Nanobody substitutions against a bacterial TUDOR domain protein

The target is the bacterial hypervirulence associated protein TUDOR domain-containing protein.

Target sequence: MTRRFDVGDHVSWNSEAGRVSGTISRVHTRDFTFRGRTRRASEDEPQYEIKSDRTDHVAVHKDGSLTRASGDG

Starting nanobody, numbered sequentially along the chain: EVQLVESGGGVVQPGGSLRLSCAASGFTVSSYATSWVRQAPGKGPEWVSSIFPGGGRTMYADSVKGRFTISRDNSKNTLYLQMNSLRPEDTALYYCAKDRGTEGGSIRSSQGTLVTVSS

Folding the sequences together gives this model.
């Protein structure tokens, strides 16, 4: 089991605007379509949809791009 | 031991309302981020809403914003989800979850509470 995160988990990552955080809204373990593009995902290489804490952005990131964030945000 | 027990699900008509409850034990509900997650038949889990510790800041998935309200009652150590203007696409098994931080996961019951919205 290589997946570190599940839906509802709070995570952070580095962006152009600095460190940002959000809540995982979906986990993709199969190929999926995001904003009109096919994205690759598997059980070993999942991709996470994330709702940003401070904006209306939804982003998709791989496991290695994410760090667990504190729940008090 | 941490436990989360959901209740309040049922069958309602479109446009109806339900309030789900999640009784927590083994931790203080106000000290951790807690969430509602749902899973529709044949689909993967989908995050619905979270309430954060401290001032109780809330977040909602776009699909439920304006219709659902997350809250908690610290005296009963209980999390709630008020669901209004229900639609058939809200049909799912609903369960609550506690953020753990240390193991990369949330703790949720295996049971959940079923909400069916049908005309």
């Amino acid at each position: 089991m290589t997946r570190r995160f599940d839906v509802g988990d709070h995570v952070s990552w580095n962006s152009e605007a600095g460190r940002v955080s959000g809540t995982i809204s979906r986990v993709h373990t199969r190929d999926f379509t995001f904003r009109g593009r096919t994205r690759r995902a598997s059980e070993d290489e999942p991709q996470y949809e994330i709702k940003s804490d401070r904006t209306d952005h939804v982003a998709v990131h791989k496991d290695g791009s994410l760090t667990r964030a504190s729940g008090d945000g | 031991e941490v436990q989360l027990v959901e209740s309040g699900g049922g069958v309602v008509q479109p446009g109806g309302s339900l309030r789900l409850s999640c009784a927590a034990s083994g931790f203080t509900v106000s000290s951790y981020a807690t969430s509602w997650v749902r899973q529709a038949p044949g689909k993967g889990p989908e995050w619905v809403s979270s309430i954060f510790p401290g001032g109780g800041r809330t977040m909602y998935a776009d699909s439920v914003k304006g219709r659902f309200t997350i809250s908690r009652d610290n005296s009963k150590n209980t999390l709630y989800l008020q669901m209004n203007s229900l639609r058939p696409e809200d049909t799912a098994l609903y369960y609550c979850a506690k953020d753990r931080g240390t193991e990369g996961g949330s703790i949720r019951s295996s049971q959940g509470t079923l909400v069916t919205v049908s005309s």

All structures and outcomes described here are computed predictions, not laboratory measurements.

1. Problem: The starting nanobody is the first reference. Its Arg57 grazes target Asp53, Gly101 has no stable contact, and Gly105 brushes target Asp9 and Arg68. What follows from changing Arg57 to Ser, Gly101 to Ala and Gly105 to Asp? Solution: The candidate is a poorer predicted binder. It cannot be placed reliably on the target, though repulsion between Asp105 and target Asp9 is one possible cause.

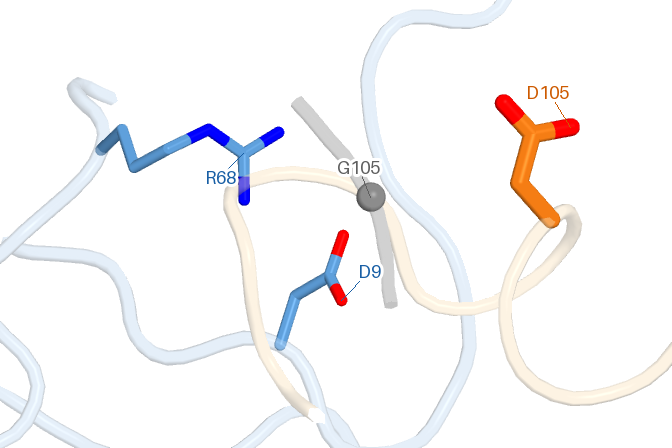
Gly105 to Asp, overlaid on the reference pose near target Asp9 and Arg68, with the old residue gray, the new orange and the target blue. Dashes in these pictures mark polar contacts in a single prediction; some don't hold up in repeat predictions, and the text doesn't count them.

2. Problem: Binder Ser35 lightly meets target Gly8, Ser50 target Thr23, and Ser106 target Val7 and Asp9. How do Ser35 to Lys, Ser50 to Tyr and Ser106 to Glu fare? Solution: They are expected to reduce affinity greatly. No dependable binding arrangement emerges, perhaps because the larger side chains crowd the interface.

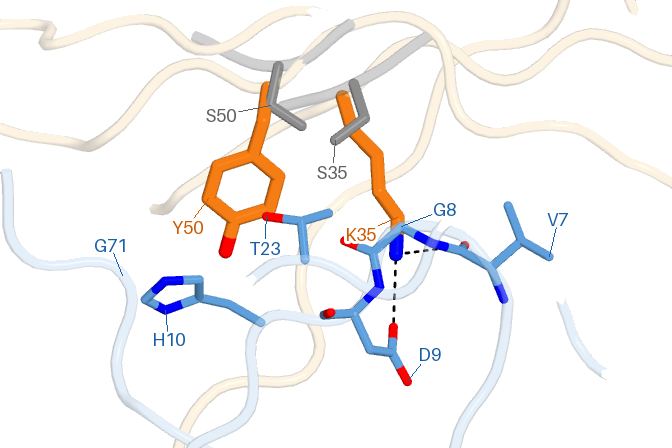
Ser35 to Lys and Ser50 to Tyr, near target Gly8 and Thr23.

3. Problem: Binder Ser31, Ala33 and Ile107 make no lasting target contact. What comes of Ser31 to Thr, Ala33 to Arg and Ile107 to Trp? Solution: The modelled interface improves greatly, and all three substitutions enter the new reference. Arg33 hydrogen-bonds to the backbone of target Gly8 and rests against target His10 and Gly71. Binder Phe52 gains target Gly73, while Met59 loses target Lys51. Arginine's reach and hydrogen-bond donors plausibly help, since Thr31 and Trp107 remain unengaged, but this candidate does not isolate it.

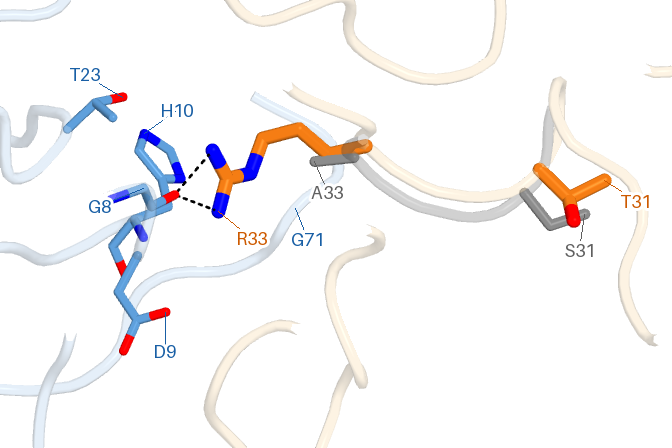
Ala33 to Arg and Ser31 to Thr, with target Gly8, His10 and Gly71.

4. Problem: Binder Arg33 holds target Gly8, His10 and Gly71, Arg57 grazes target Asp53 and Gly73, and Gly104 brushes target Arg68. What about Arg33 to Asn, Arg57 to Asn and Gly104 to Trp? Solution: This is a much poorer predicted binder. Asn33 only skims target His10, probably being too short to replace arginine. Trp104 reaches target Arg3, but binder Ser106 loses a hydrogen bond to target Asp9.

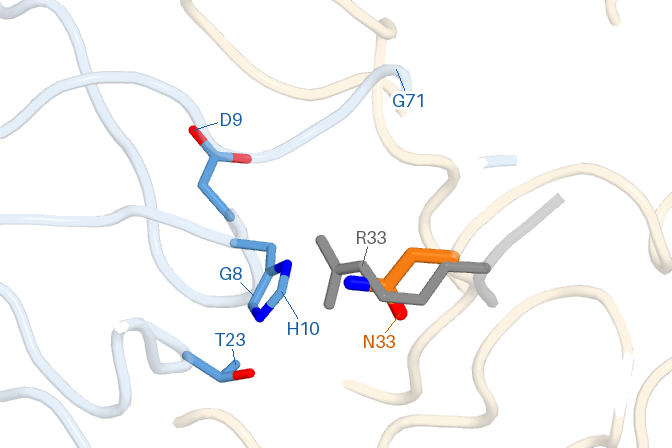
Arg33 to Asn, with target Gly8, His10 and Gly71.

5. Problem: Binder Phe52 lies against target His10, Gly71 and Gly73, Arg57 makes glancing contacts, and Gly101 is unengaged. How do Phe52 to Pro, Arg57 to Glu and Gly101 to Asn compare? Solution: The modelled interface deteriorates. The nanobody shifts, and none of the new residues holds the target, suggesting that the aromatic ring helps seat it.

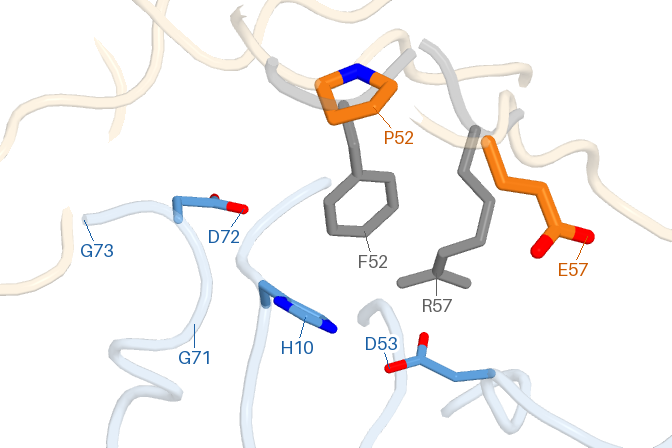
Phe52 to Pro and Arg57 to Glu, with target His10, Asp53 and Gly71.

6. Problem: Binder Pro53 sits against target Gly71 and Asp72, while Arg57 and Gly105 touch only lightly. What do Pro53 to Gln, Arg57 to His and Gly105 to Lys do? Solution: They are expected to reduce affinity sharply. Gln53 loses proline's contacts, His57 grazes target Asp53, and Lys105 skims target Asp6 and Arg68. Proline's rigid ring may help shape its loop.

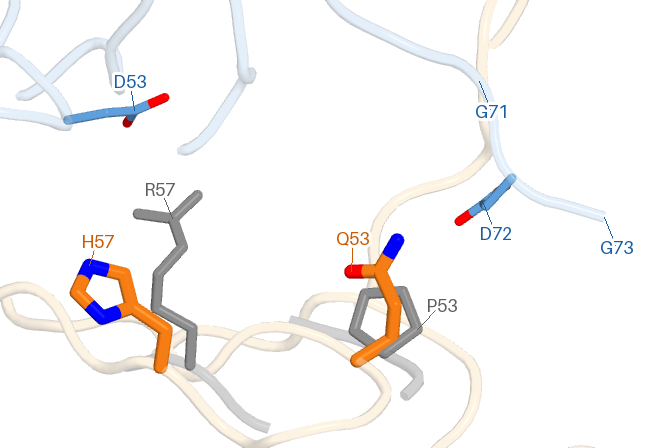
Pro53 to Gln and Arg57 to His, with target Asp53, Gly71 and Asp72.

7. Problem: Binder Arg33 bonds to target Gly8, and Met59 leans on target Asp53, which Arg57 brushes. What results from Arg33 to Leu, Arg57 to Lys and Met59 to Phe? Solution: A far poorer predicted binder results, with no trustworthy placement. Leucine's side chain cannot donate arginine's hydrogen bond, which may contribute.

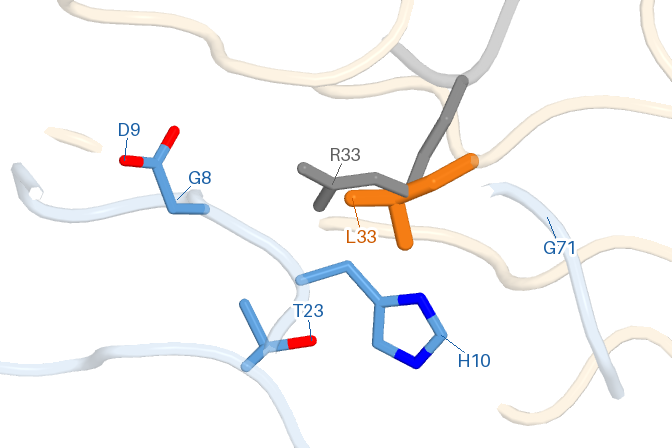
Arg33 to Leu, with target Gly8, His10 and Gly71.

8. Problem: Binder Phe52 covers target His10, Gly71 and Gly73, Gly101 is free, and Gly104 grazes target Arg68. What happens with Phe52 to Ser, Gly101 to Asp and Gly104 to Gln? Solution: The modelled interface deteriorates. Ser52 merely skims target Asp72, Gln104 still grazes target Arg68, and binder Asp99 now lies near target Asp9. Lost ring contacts and charge repulsion could both matter.

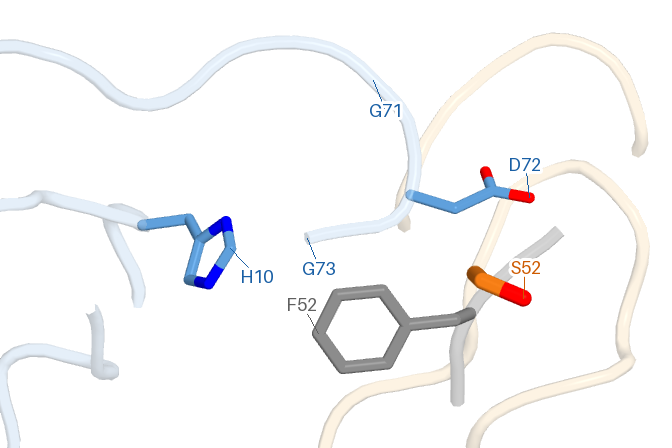
Phe52 to Ser, with target His10 and Gly71 through Gly73.

9. Problem: Binder Val29 and Trp107 lack stable contacts, whereas Arg33 engages target Gly8, His10 and Gly71. How do Val29 to Ile, Arg33 to Leu and Trp107 to Ile fare? Solution: The candidate is a much poorer predicted binder, and its position is uncertain. Arginine's removal is the likeliest cause, as the other substitutions replace no contact residue.

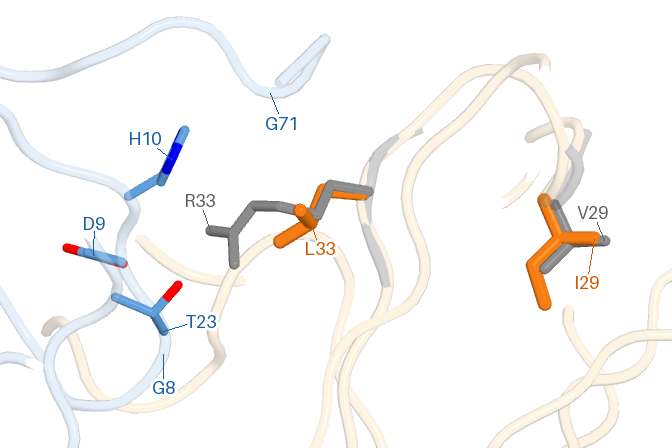
Arg33 to Leu and Val29 to Ile, overlaid on the reference pose with target Gly8, His10 and Gly71.

10. Problem: Binder Arg33, Phe52 and Pro53 all meet target Gly71 and nearby residues. What is the effect of Arg33 to Leu, Phe52 to Asn and Pro53 to His? Solution: A large reduction in affinity is expected. The complex has no reliable geometry, possibly because neighboring supports disappear together.

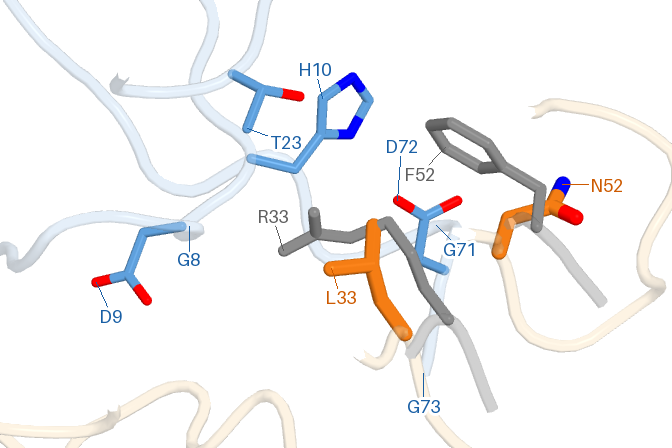
Arg33 to Leu and Phe52 to Asn, with target Gly8, His10 and Gly71.

11. Problem: Binder Ser35 brushes target Gly8, Phe52 covers target His10, Gly71 and Gly73, and Ser106 hydrogen-bonds to target Asp9. What about Ser35 to Asp, Phe52 to Tyr and Ser106 to Leu? Solution: The modelled interface deteriorates severely. Asp35 is unengaged, Tyr52 keeps only target Gly73, and Leu106 trades the hydrogen bond for contact with target Gly8. Binder Arg33 also loses target His10, so weaker support around that histidine may be responsible.

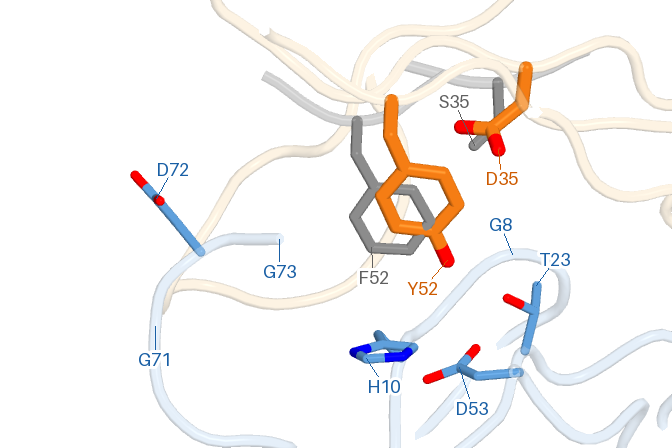
Phe52 to Tyr and Ser35 to Asp, with target Gly8, His10 and Gly73.

12. Problem: Binder Thr102, Glu103 and Trp107 have no persistent target partners. What follows from Thr102 to Ser, Glu103 to Ser and Trp107 to Phe? Solution: Predicted binding is essentially unchanged, and the reference stays. The replacements are equally unengaged, which probably explains the tolerance.

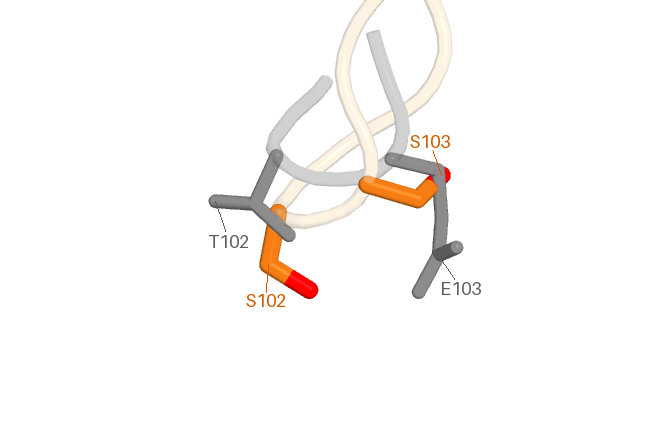
Thr102 to Ser and Glu103 to Ser, with no target residue near enough to draw.

13. Problem: Binder Pro53 meets target Gly71 and Asp72, Arg57 grazes target Asp53 and Gly73, and Ser106 bonds to target Asp9. How do Pro53 to Tyr, Arg57 to His and Ser106 to His compare? Solution: They give a far poorer predicted binder. Tyr53 keeps proline's partners, His57 brushes target Asp53, His106 hydrogen-bonds to the backbone of target Gly8, and Met59 regains target Lys51. These contacts do not explain the decline.

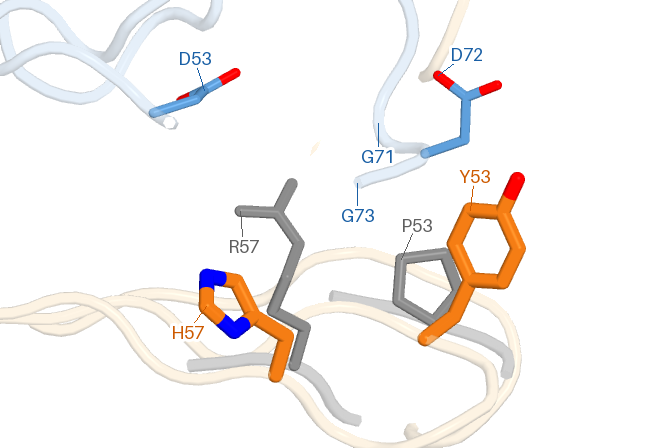
Pro53 to Tyr and Arg57 to His, with target Asp53, Gly71 and Asp72.

14. Problem: Binder Tyr32 is unengaged, Gly105 skims target Asp9 and Arg68, and Ser106 bonds to target Asp9. What do Tyr32 to Leu, Gly105 to Ser and Ser106 to Gln do? Solution: They are expected to enhance affinity, and this candidate becomes the reference. Leu32 stays free and Ser105 keeps the light contacts. Gln106 lies against target Gly8 and makes a backbone hydrogen bond with target Asp9. Binder Gly104 now pairs backbone to backbone with target His10 and Ala69, suggesting a better-seated loop, though no single substitution can be credited.

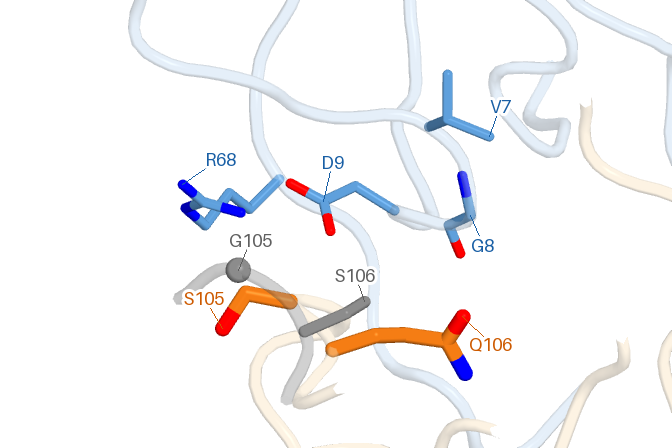
Ser106 to Gln and Gly105 to Ser, with target Gly8, Asp9 and Arg68.

15. Problem: Binder Pro53 now only brushes target Gly71 and Asp72, Arg57 remains peripheral, and Gly104 bonds to target His10 and Ala69. What comes of Pro53 to Gln, Arg57 to Lys and Gly104 to Phe? Solution: The modelled interface deteriorates greatly. Gln53 hydrogen-bonds to target Asp72 and Lys57 stays peripheral, but Phe104 only grazes target Arg68, and Arg33 loses target Gly71. The lost backbone pairing may depend on glycine's small size and flexibility.

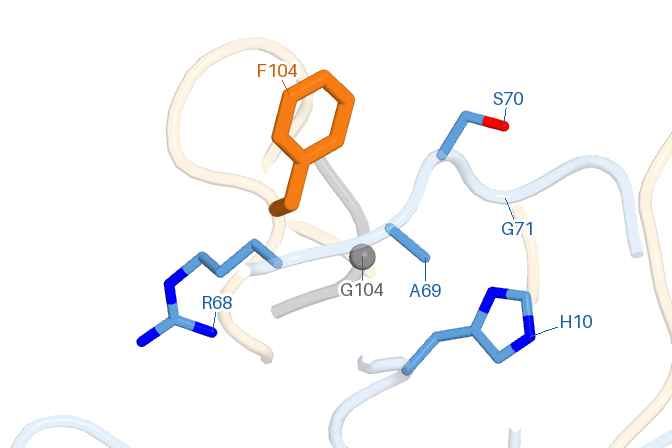
Gly104 to Phe, with target His10, Arg68 and Ala69.

16. Problem: Binder Arg33 bonds to target Gly8, Glu103 skims target Arg68 and Ala69, and Ser105 skims target Asp9 and Arg68. What happens with Arg33 to Asn, Glu103 to Asn and Ser105 to Gln? Solution: Affinity is expected to fall steeply. Asn33 only brushes target His10 and Gly71, Asn103 disengages, and Gln105 grazes target Arg68. Asparagine again seems too short at position 33.

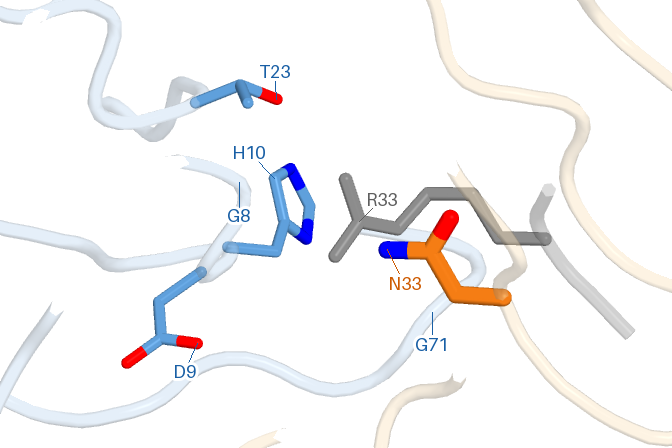
Arg33 to Asn, with target Gly8, His10 and Gly71.

17. Problem: Binder Phe52 covers target His10, Gly71 and Gly73, while Glu103 and Ser105 both brush target Arg68. How do Phe52 to Ala, Glu103 to Asp and Ser105 to Tyr fare? Solution: This is a much poorer predicted binder. Tyr105 rests against target Arg68 and hydrogen-bonds to it, and Asp103 keeps its light contacts. However, Ala52 only skims target Asp72, and Arg33 loses target His10 and Gly71, suggesting that the phenyl ring helps position the arginine.

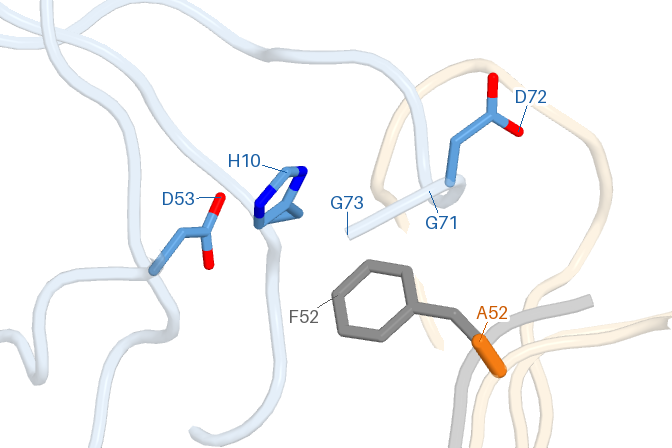
Phe52 to Ala, with target His10, Gly71 and Gly73.

Candidate 14 is the best overall, a far better predicted binder than the start, with a confidently modelled interface. It carries Ser31 to Thr, Tyr32 to Leu, Ala33 to Arg, Gly105 to Ser, Ser106 to Gln and Ile107 to Trp.

Final sequence: EVQLVESGGGVVQPGGSLRLSCAASGFTVSTLRTSWVRQAPGKGPEWVSSIFPGGGRTMYADSVKGRFTISRDNSKNTLYLQMNSLRPEDTALYYCAKDRGTEGSQWRSSQGTLVTVSS

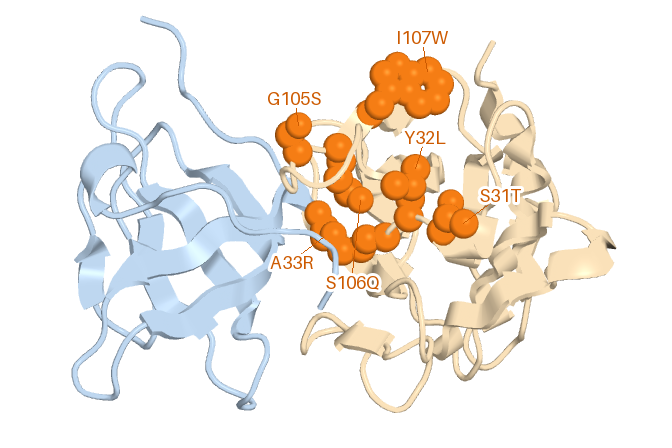
The final complex, with the target pale blue, the binder pale orange and side chains differing from the start as orange spheres.

The predictions favor a long hydrogen-bond donor, arginine, at binder position 33 to reach the backbone of target Gly8, with phenylalanine at 52 sharing target His10 and Gly71. They also favor glycine at binder position 104 for backbone pairing, and accommodate glutamine at 106 beside target Gly8 and Asp9.

Other contacts come from binder residues that are never varied. Nonpolar Val37 and Pro45 meet target Val7, and aromatic Trp47 spans target Gly8, Thr23, Ser25 and Lys51. Binder Glu46, Asp62 and Lys65 form salt bridges with target Arg26, Lys51 and Asp56, respectively.

The predictions disfavor replacing binder Arg33, Phe52 or Gly104, even when new contacts appear elsewhere. Candidates that alter binder Pro53 or Arg57, or put a charge at 35, also fare worse, though always alongside other substitutions.